A tryptophan sits near one end of the binding site on this target, a bacterial four helix bundle protein. From there the site runs across a largely nonpolar patch to a tyrosine and a cluster of charged side chains. The starting binder, a 66-residue minibinder, lays two helices along this surface.

Target sequence: MKCENLDVWKRGCQLSVLVYKYFANCKDYSFKDQITRASLSIPSNIAEGLEKESDKEKARYIEHAQGSAAELHTQTLIGAQIGYIDQQTAEQWKDETTQLAKMLNTLKKHMKQ

Starting binder sequence: DDDDEEEKEEKYEELDKEADELVDEMGDIIDEMFEDGDDDKELMKELKELMARLEEVQDEMEEVLQ

In silico complex, binder last:
């Protein structure tokens, strides 16, 4: 369980770095700021949850991380539609955000039991 | 008026450069963490500190554009 929490966090951090680097030279500052912040919020909320001792508090932060993953997923779809994100990269990020959301849901169910 | 806009743009670019450097450092730490395959608490702490600073930098960038 703790190893799975760490794995989700590490993957979230890695995805965040990939998103930031992809948009480093983007001049649409509004889109860039929104998508990079959404990506960073995933691992940030996981890290906050890892620091909590109560399952209720952990679950709350995991839910916030789930929301951020859904936001990044949507922004990835939009970015691909408007041509900011190439098709291969968009498929990778959509798959990763889906996997992160599934892992986060499993973690949340564990905290209720 | 025009000088104020130029100063804001220069500040934004300076912050953006700091963000790029933070992201590069984060990437290096992440690569090391995956190579170790071990719970390295020092690397985790360093990564969390960089993430917190990156959030601060990004907050400042958003304020500059207001």
């Amino acid at each position: 369980m703790k190893c799975e929490n760490l794995d989700v966090w590490k993957r979230g951090c890695q995805l965040s770095v990939l998103v930031y680097k992809y948009f480093a030279n983007c001049k649409d500052y509004s889109f860039k700021d929104q998508i990079t912040r959404a990506s960073l919020s995933i691992p940030s909320n996981i890290a906050e949850g890892l620091e909590k001792e109560s399952d209720k508090e952990k679950a709350r932060y995991i839910e916030h991380a789930q929301g951020s993953a859904a936001e990044l997923h949507t922004q990835t779809l939009i970015g691909a539609q408007i041509g900011y994100i190439d098709q291969q990269t968009a498929e990778q990020w959509k798959d990763e955000t889906t996997q992160l959301a599934k892992m986060l849901n499993t973690l949340k169910k564990h905290m209720k039991q | 008026d025009d000088d104020d806009e130029e100063e804001k743009e220069e500040k934004y670019e300076e912050l953006d450069k700091e963000a790029d450097e933070l992201v590069d450092e984060m990437g290096d730490i992440i690569d090391e963490m995956f190579e170790d395959g071990d719970d390295d608490k020092e690397l985790m702490k360093e990564l969390k500190e960089l993430m917190a600073r990156l959030e601060e930098v990004q907050d400042e960038m958003e304020e500059v554009l207001q």

All structures and binding effects here are computed, and only experiments could confirm them. Substitutions always refer to the binder. Each candidate is made from, and compared with, the best design so far, which at first is the starting binder.

## Candidate 1: positions 30 and 48

Binder Ile30 rests on the target's Cys13, Gln14 and Val17, while binder Lys48 lies against target Trp9 and pairs with target Glu51. What do I30R and K48P do together?

Prediction: They greatly diminish binding and are discarded. The binder adopts a different pose, with Arg30 meeting the target's Glu63, Gln66 and Ala70. A charge on a nonpolar patch and a proline within a helix could each be disruptive, but their effects are not separated here.

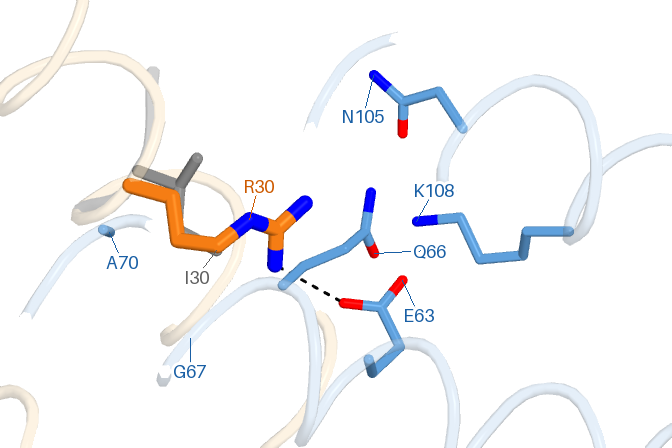
I30R near target Glu63, Gln66 and Ala70, with the old binder laid onto the new pose, the old side chain gray, the new one orange and target residues blue. The close-ups each come from a single predicted structure, whose polar contacts are dashed; the text goes by what most predictions agree on, which may be fewer bonds.

## Candidate 2: positions 34 and 54

Binder Phe34 lies against the target's Lys10 and Gln14, and binder Leu54 against its Tyr20 and Leu40. How does a design with F34D and L54I fare?

Prediction: Binding stays about the same, and neither substitution is kept. Asp34 forms a salt bridge with target Lys10 and a hydrogen bond to Gln14, perhaps making up for the lost ring. Ile54 keeps the leucine's partners.

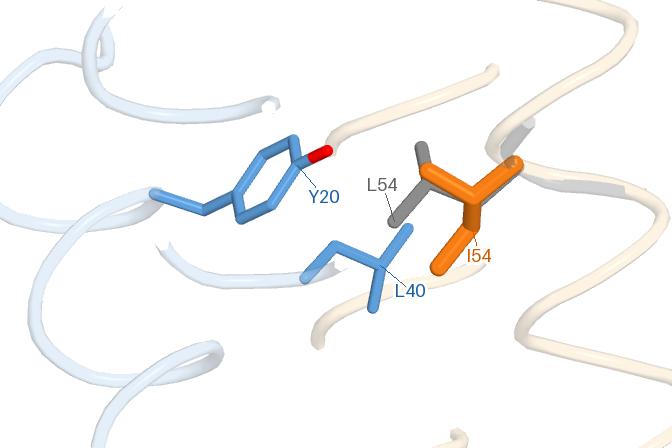
L54I beside target Tyr20 and Leu40.

## Candidate 3: position 61

Met61, on the binder's second helix, has no lasting contact with the target. What follows from M61R?

Prediction: This substitution boosts binding and becomes part of the best design so far. Arg61 makes a salt bridge with target Asp33 and a hydrogen bond to Thr36. These new polar links probably outweigh any repulsion from the target's nearby Lys32.

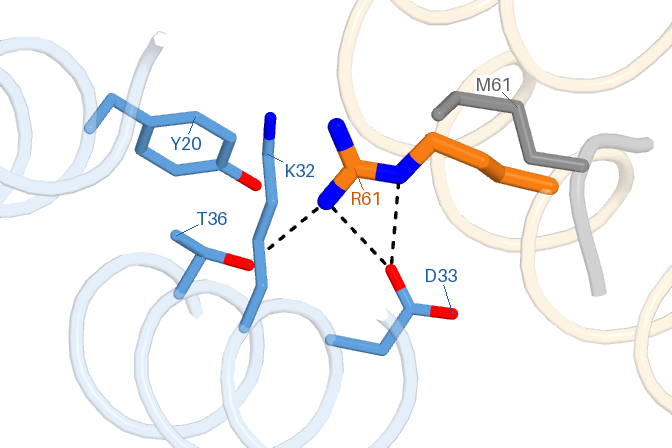
M61R with target Tyr20, Lys32, Asp33 and Thr36.

## Candidate 4: position 58

Binder Gln58 hydrogen-bonds to the target's Tyr20, Thr36 and Asp33 backbone, and leans on its Arg37. What is the effect of Q58H?

Prediction: Binding is diminished, so glutamine stays. His58 bonds to target Tyr20 and Asp33, but both it and binder Arg61 lose their hydrogen bonds to Thr36. A rigid ring seems less able than a flexible amide to satisfy the surrounding polar groups.

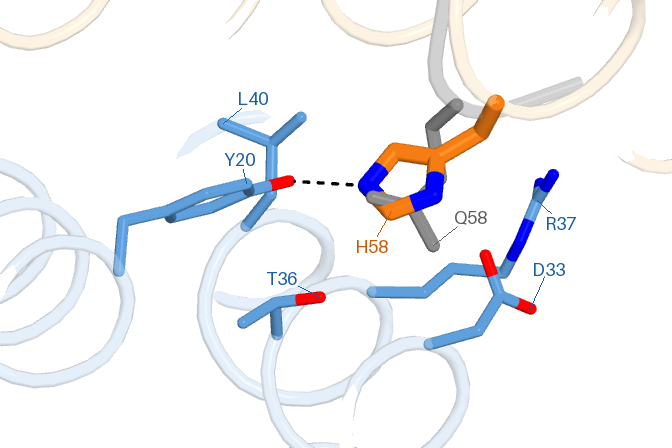
Q58H among target Tyr20, Asp33, Thr36 and Arg37.

## Candidate 5: positions 20 and 30

Binder Asp20 only grazes target Ala24, and binder Ile30 covers the target's Cys13, Gln14 and Val17. What happens with D20M and I30V?

Prediction: The pair boosts binding, and both join M61R in the best design so far. Met20 settles against the target's Tyr20, Lys21 and Ala24, while the smaller Val30 keeps Cys13 and Gln14 but no longer reaches Val17. Added nonpolar contact from methionine is a plausible cause, though neither substitution is tested alone.

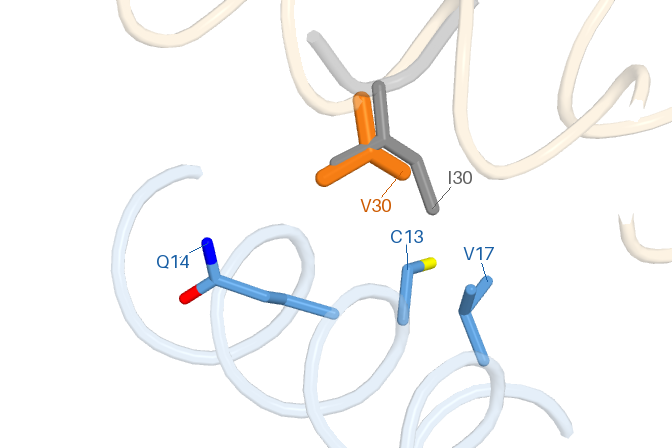
I30V beside target Cys13, Gln14 and Val17.

## Candidate 6: position 58

Binder Gln58 still bonds to the target's Tyr20, Thr36 and Asp33 backbone. How does Q58H behave with Met20 and Val30 present?

Prediction: It again diminishes binding and is dropped. His58 hydrogen-bonds to target Tyr20 but merely rests against Asp33 and Thr36, and binder Arg61 loses its Thr36 bond. Close contact apparently cannot replace the glutamine's polar network.

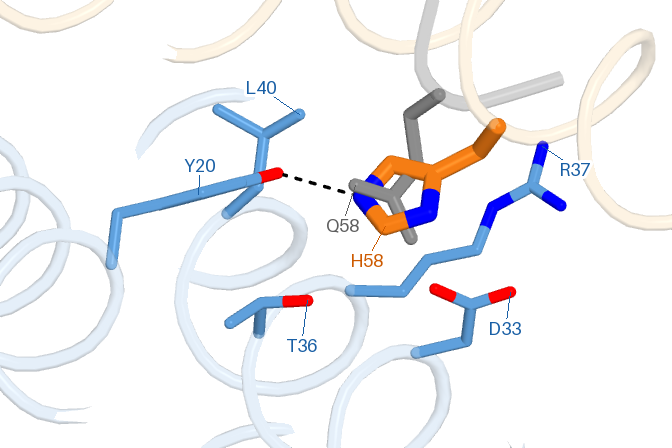
Q58H with target Tyr20, Asp33, Thr36 and Arg37.

## Candidate 7: position 34

In the best design so far, binder Phe34 spreads over the target's Lys10, Arg11 and Gln14. What does F34I do?

Prediction: There is little change in binding, and Phe34 is retained. Ile34 only brushes target Lys10 and Gln14, which suggests that the ring's broader contact contributes little.

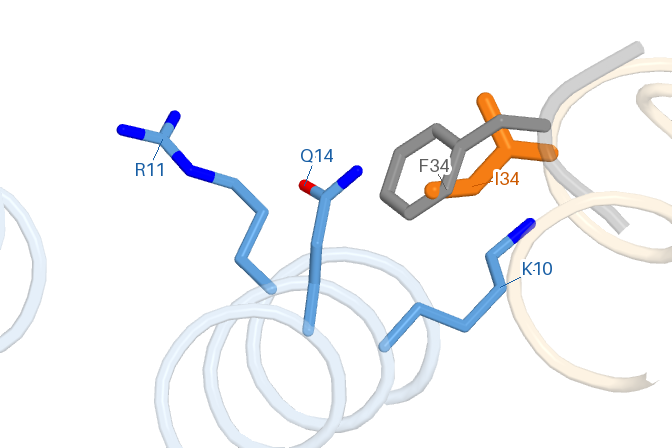
F34I near target Lys10, Arg11 and Gln14.

## Candidate 8: positions 16 and 58

Binder Asp16 forms a salt bridge with target Lys32, and binder Gln58 bonds to the target's Tyr20, Thr36 and Asp33 backbone. What comes of combining D16N with Q58H?

Prediction: Binding is diminished, and the pair is set aside. Asn16 hydrogen-bonds to target Lys32 and the backbone of Ala24, while His58 keeps only the Tyr20 bond. Given its effect alone, the histidine is probably responsible.

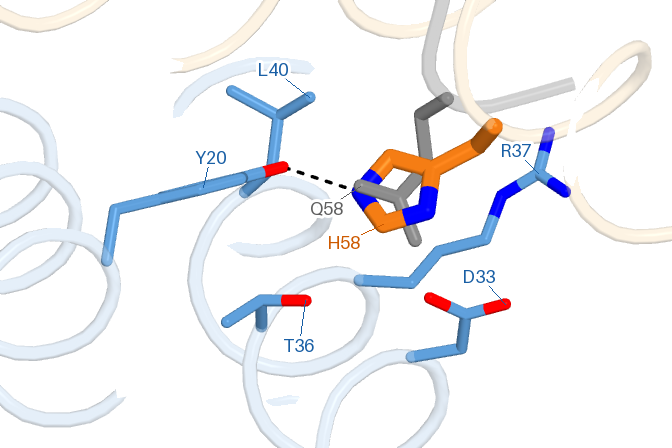
Q58H surrounded by target Tyr20, Asp33, Thr36 and Arg37.

## Candidate 9: positions 48 and 62

Binder Lys48 touches target Trp9 and pairs with Glu51. Binder Glu62 touches target Asp33 and pairs with Arg37. How do K48Y and E62N affect the complex?

Prediction: Together they diminish binding, so neither goes forward. Tyr48 lies on the target's Trp9 and Ala47, and Asn62 on its Arg37, but neither can form a salt bridge. Binder Tyr12 also lets go of target Asp33. The lost charge pairs are a likely cause, with the share of each unknown.

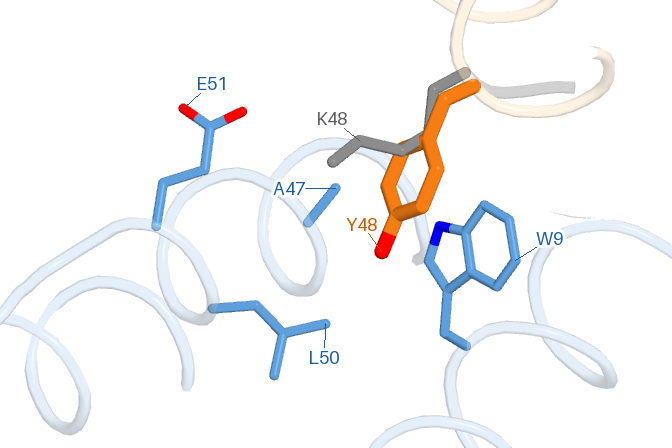
K48Y near target Trp9, Ala47 and Glu51.

## Candidate 10: position 51

Binder Met51 reaches the target's Trp9, Cys13, Pro43 and Ser44. What is the result of M51V?

Prediction: Binding holds roughly steady, and methionine stays. The shorter Val51 makes only glancing contact with target Cys13, Leu40 and Ser44. The contacts do not explain why this costs so little.

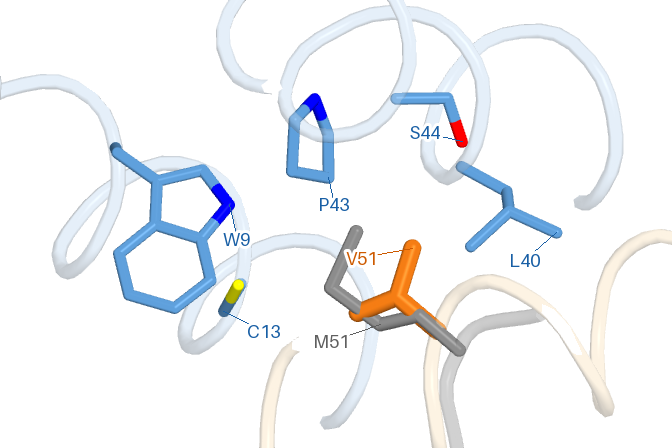
M51V among target Trp9, Cys13, Leu40, Pro43 and Ser44.

## Candidate 11: position 44

Binder Met44 lies against the target's Leu6 and Trp9. What does M44Q bring?

Prediction: It leaves binding essentially unchanged and is not adopted. Gln44 touches the same target residues, so a polar side chain of similar length seems to serve at this end of the site.

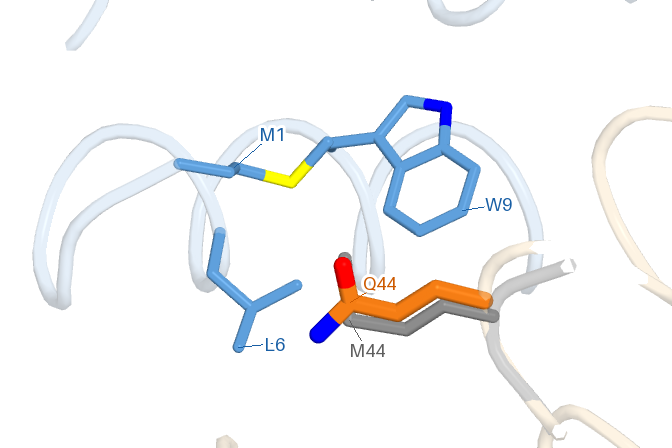
M44Q beside target Leu6 and Trp9.

## Candidate 12: position 62

Binder Glu62 sits against target Asp33 and forms a salt bridge with target Arg37. What happens when E62R reverses its charge?

Prediction: The reversal diminishes binding, and Glu62 remains. Arg62 pairs with target Asp33 but brings a positive charge close to Arg37, and binder Tyr12 loses its hold on Asp33. With binder Arg61 already serving that aspartate, an acid facing Arg37 appears more useful.

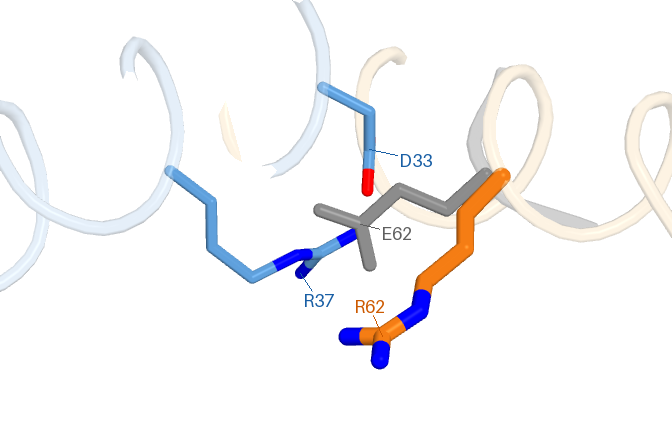
E62R with target Asp33 and Arg37.

## Candidate 13: position 34

The ring of binder Phe34 contacts the target's Lys10, Arg11 and Gln14. How does F34L compare?

Prediction: Binding is much as before, and the substitution is not kept. Leu34 rests on target Lys10 and Gln14 without reaching Arg11, a further sign that an aromatic ring is optional here.

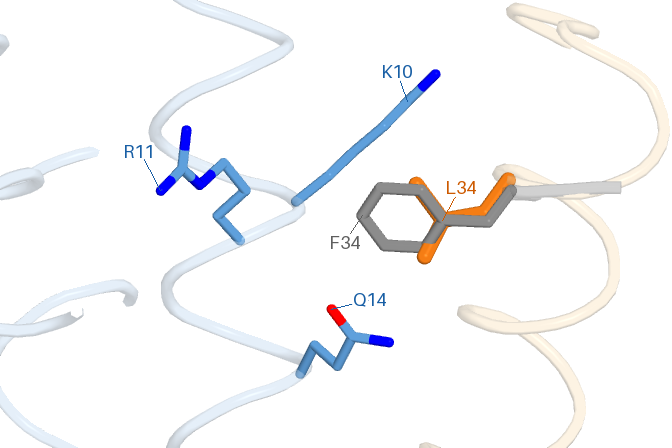
F34L near target Lys10, Arg11 and Gln14.

## Candidate 14: position 27

Gly27, in the binder's first helix, just skims target Val17. What follows from G27A?

Prediction: No clear change in binding emerges, so glycine stays. Alanine generally suits a helix better, but its methyl group only grazes the target's Val17 and Lys21, probably too lightly to matter.

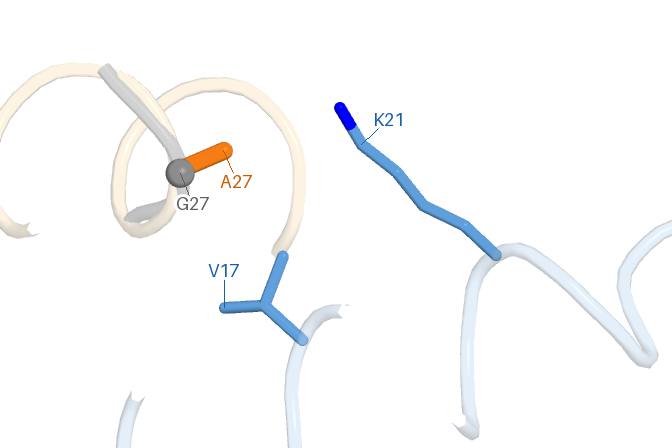
G27A beside target Val17 and Lys21.

## Candidate 15: positions 34 and 53

Binder Phe34 covers the target's Lys10, Arg11 and Gln14, whereas binder Arg53 has no regular partner on the target. What do F34I and R53Q do together?

Prediction: They make little difference to binding, and both are left behind. Ile34 lightly touches target Lys10 and Gln14, and Gln53 stays out of the interface. The result resembles F34I alone, suggesting that this arginine's charge matters little.

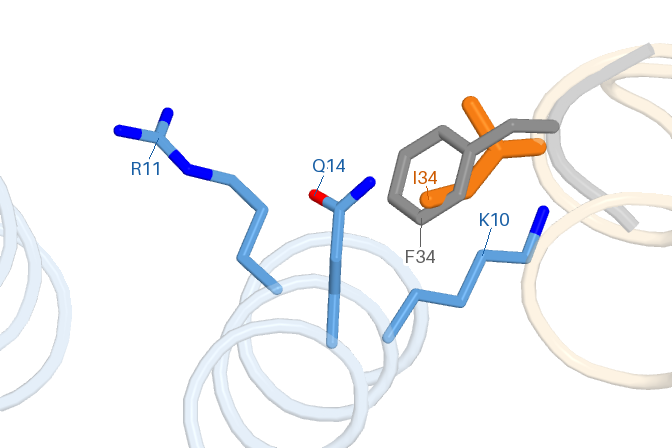
F34I with target Lys10, Arg11 and Gln14.

## Candidate 16: positions 34 and 44

Binder Phe34 meets the target's Lys10, Arg11 and Gln14, and binder Met44 its Leu6 and Trp9. What is the combined effect of F34I and M44Q?

Prediction: Binding remains about level, and the pair is not carried forward. Ile34 rests on target Lys10, while Gln44 keeps Leu6 and Trp9. This end of the interface seems to tolerate both substitutions at once.

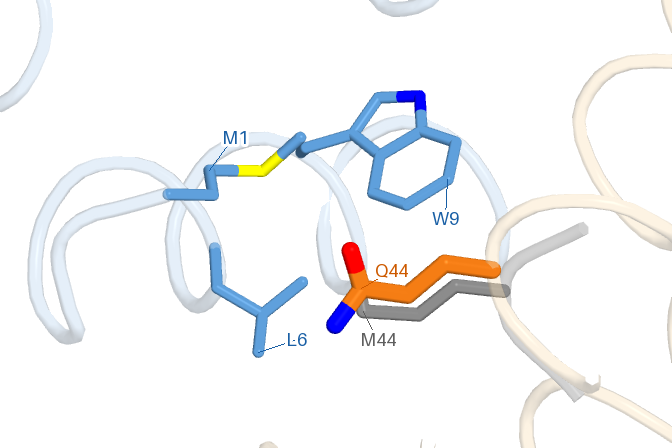
M44Q against target Leu6 and Trp9.

## Candidate 17: positions 23 and 47

Binder Val23 nestles among the target's Val17, Tyr20 and Lys21, and binder Leu47 lies on its Trp9 and Cys13. How does a design with V23H and L47V fare?

Prediction: Binding is sharply diminished, and both are rejected. His23 touches the target's Ser16, Val17 and Tyr20, while Val47 keeps Trp9 but loses Cys13. Binder Met26 also slips off target Val17, and binder Lys48 off Trp9. A bulky polar ring and a shortened side chain may each unsettle the nonpolar middle of the interface, but neither is tested alone.

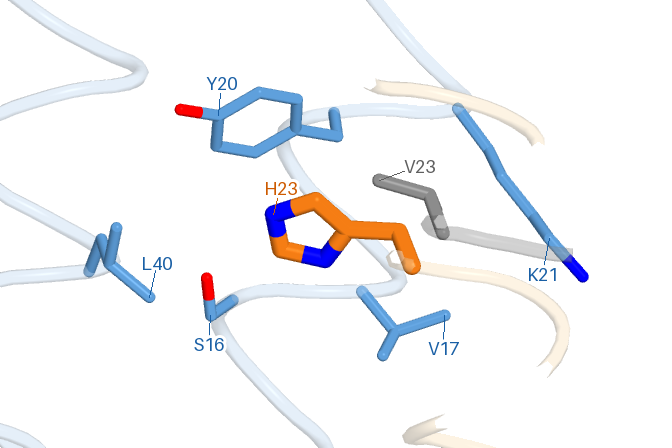
V23H among target Ser16, Val17, Tyr20 and Lys21.

## Candidate 18: position 16

Binder Asp16 pairs its charge with target Lys32. What does D16N do by itself?

Prediction: Binding is about the same, and aspartate stays. Asn16 hydrogen-bonds to target Lys32 and the Ala24 backbone, which may compensate for the salt bridge. This supports Q58H as the source of the loss in candidate 8.

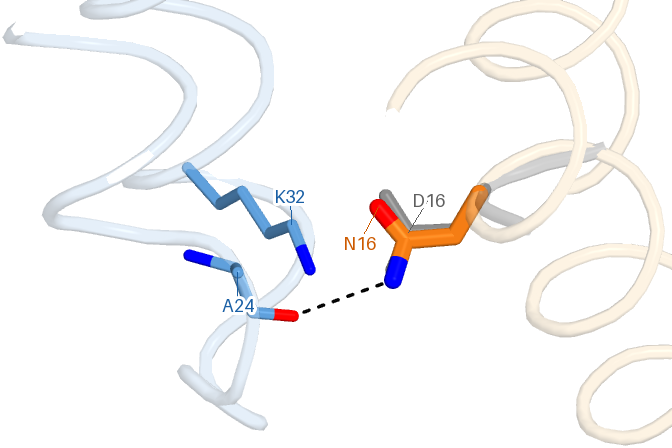
D16N with target Ala24 and Lys32.

## Candidate 19: position 37

Gly37 lies in the loop between the binder's helices and has no persistent target contact. What comes of G37E?

Prediction: It has no appreciable effect on binding and is not kept. Glu37 also stays clear of the target, so its charge presumably finds no partner.

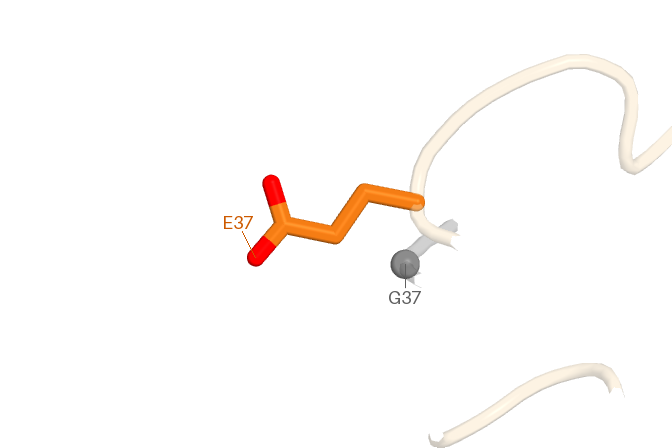
G37E, with no target residue close enough to be drawn.

## The overall best design

The best design is candidate 5, which carries D20M, I30V and M61R. It is predicted to bind far better than the starting binder, and its interface is modelled with confidence.

Final binder sequence: DDDDEEEKEEKYEELDKEAMELVDEMGDIVDEMFEDGDDDKELMKELKELMARLEEVQDEREEVLQ

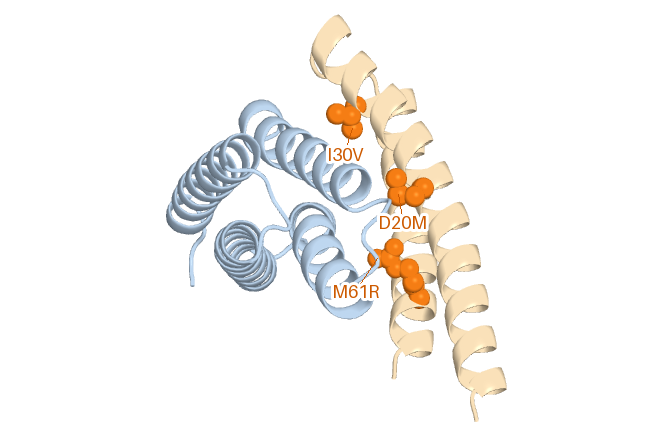
The whole final complex, with the target pale blue, the binder pale orange and the side chains that differ from the start as orange spheres.

## What this target wants from a binder

The predictions favor nonpolar side chains along the target's Trp9, Cys13, Val17 and Tyr20. Binder Met20, Val23, Val30 and Leu47 fill this role, alongside Met26, Met33 and Leu54. The evidence comes from paired substitutions: Met20 with Val30 boosts predicted binding, whereas His23 with Val47, or Arg30 with Pro48, greatly diminishes it.

At the charged end, the predictions favor precisely matched polar groups: glutamine at binder position 58 for the target's Tyr20, Thr36 and Asp33 backbone, arginine at 61 for Asp33 and Thr36, and glutamate at 62 for Arg37. They argue against histidine at 58, arginine at 62, and giving up the salt bridges of binder Lys48 and Glu62 together.

Binder positions 16, 27, 34, 37, 44, 51, 53 and 54 accept the substitutions tried with little predicted change. The modelled preference is thus for a snug nonpolar middle, an intact hydrogen-bond network around target Thr36, and opposite charges facing target Asp33 and Arg37.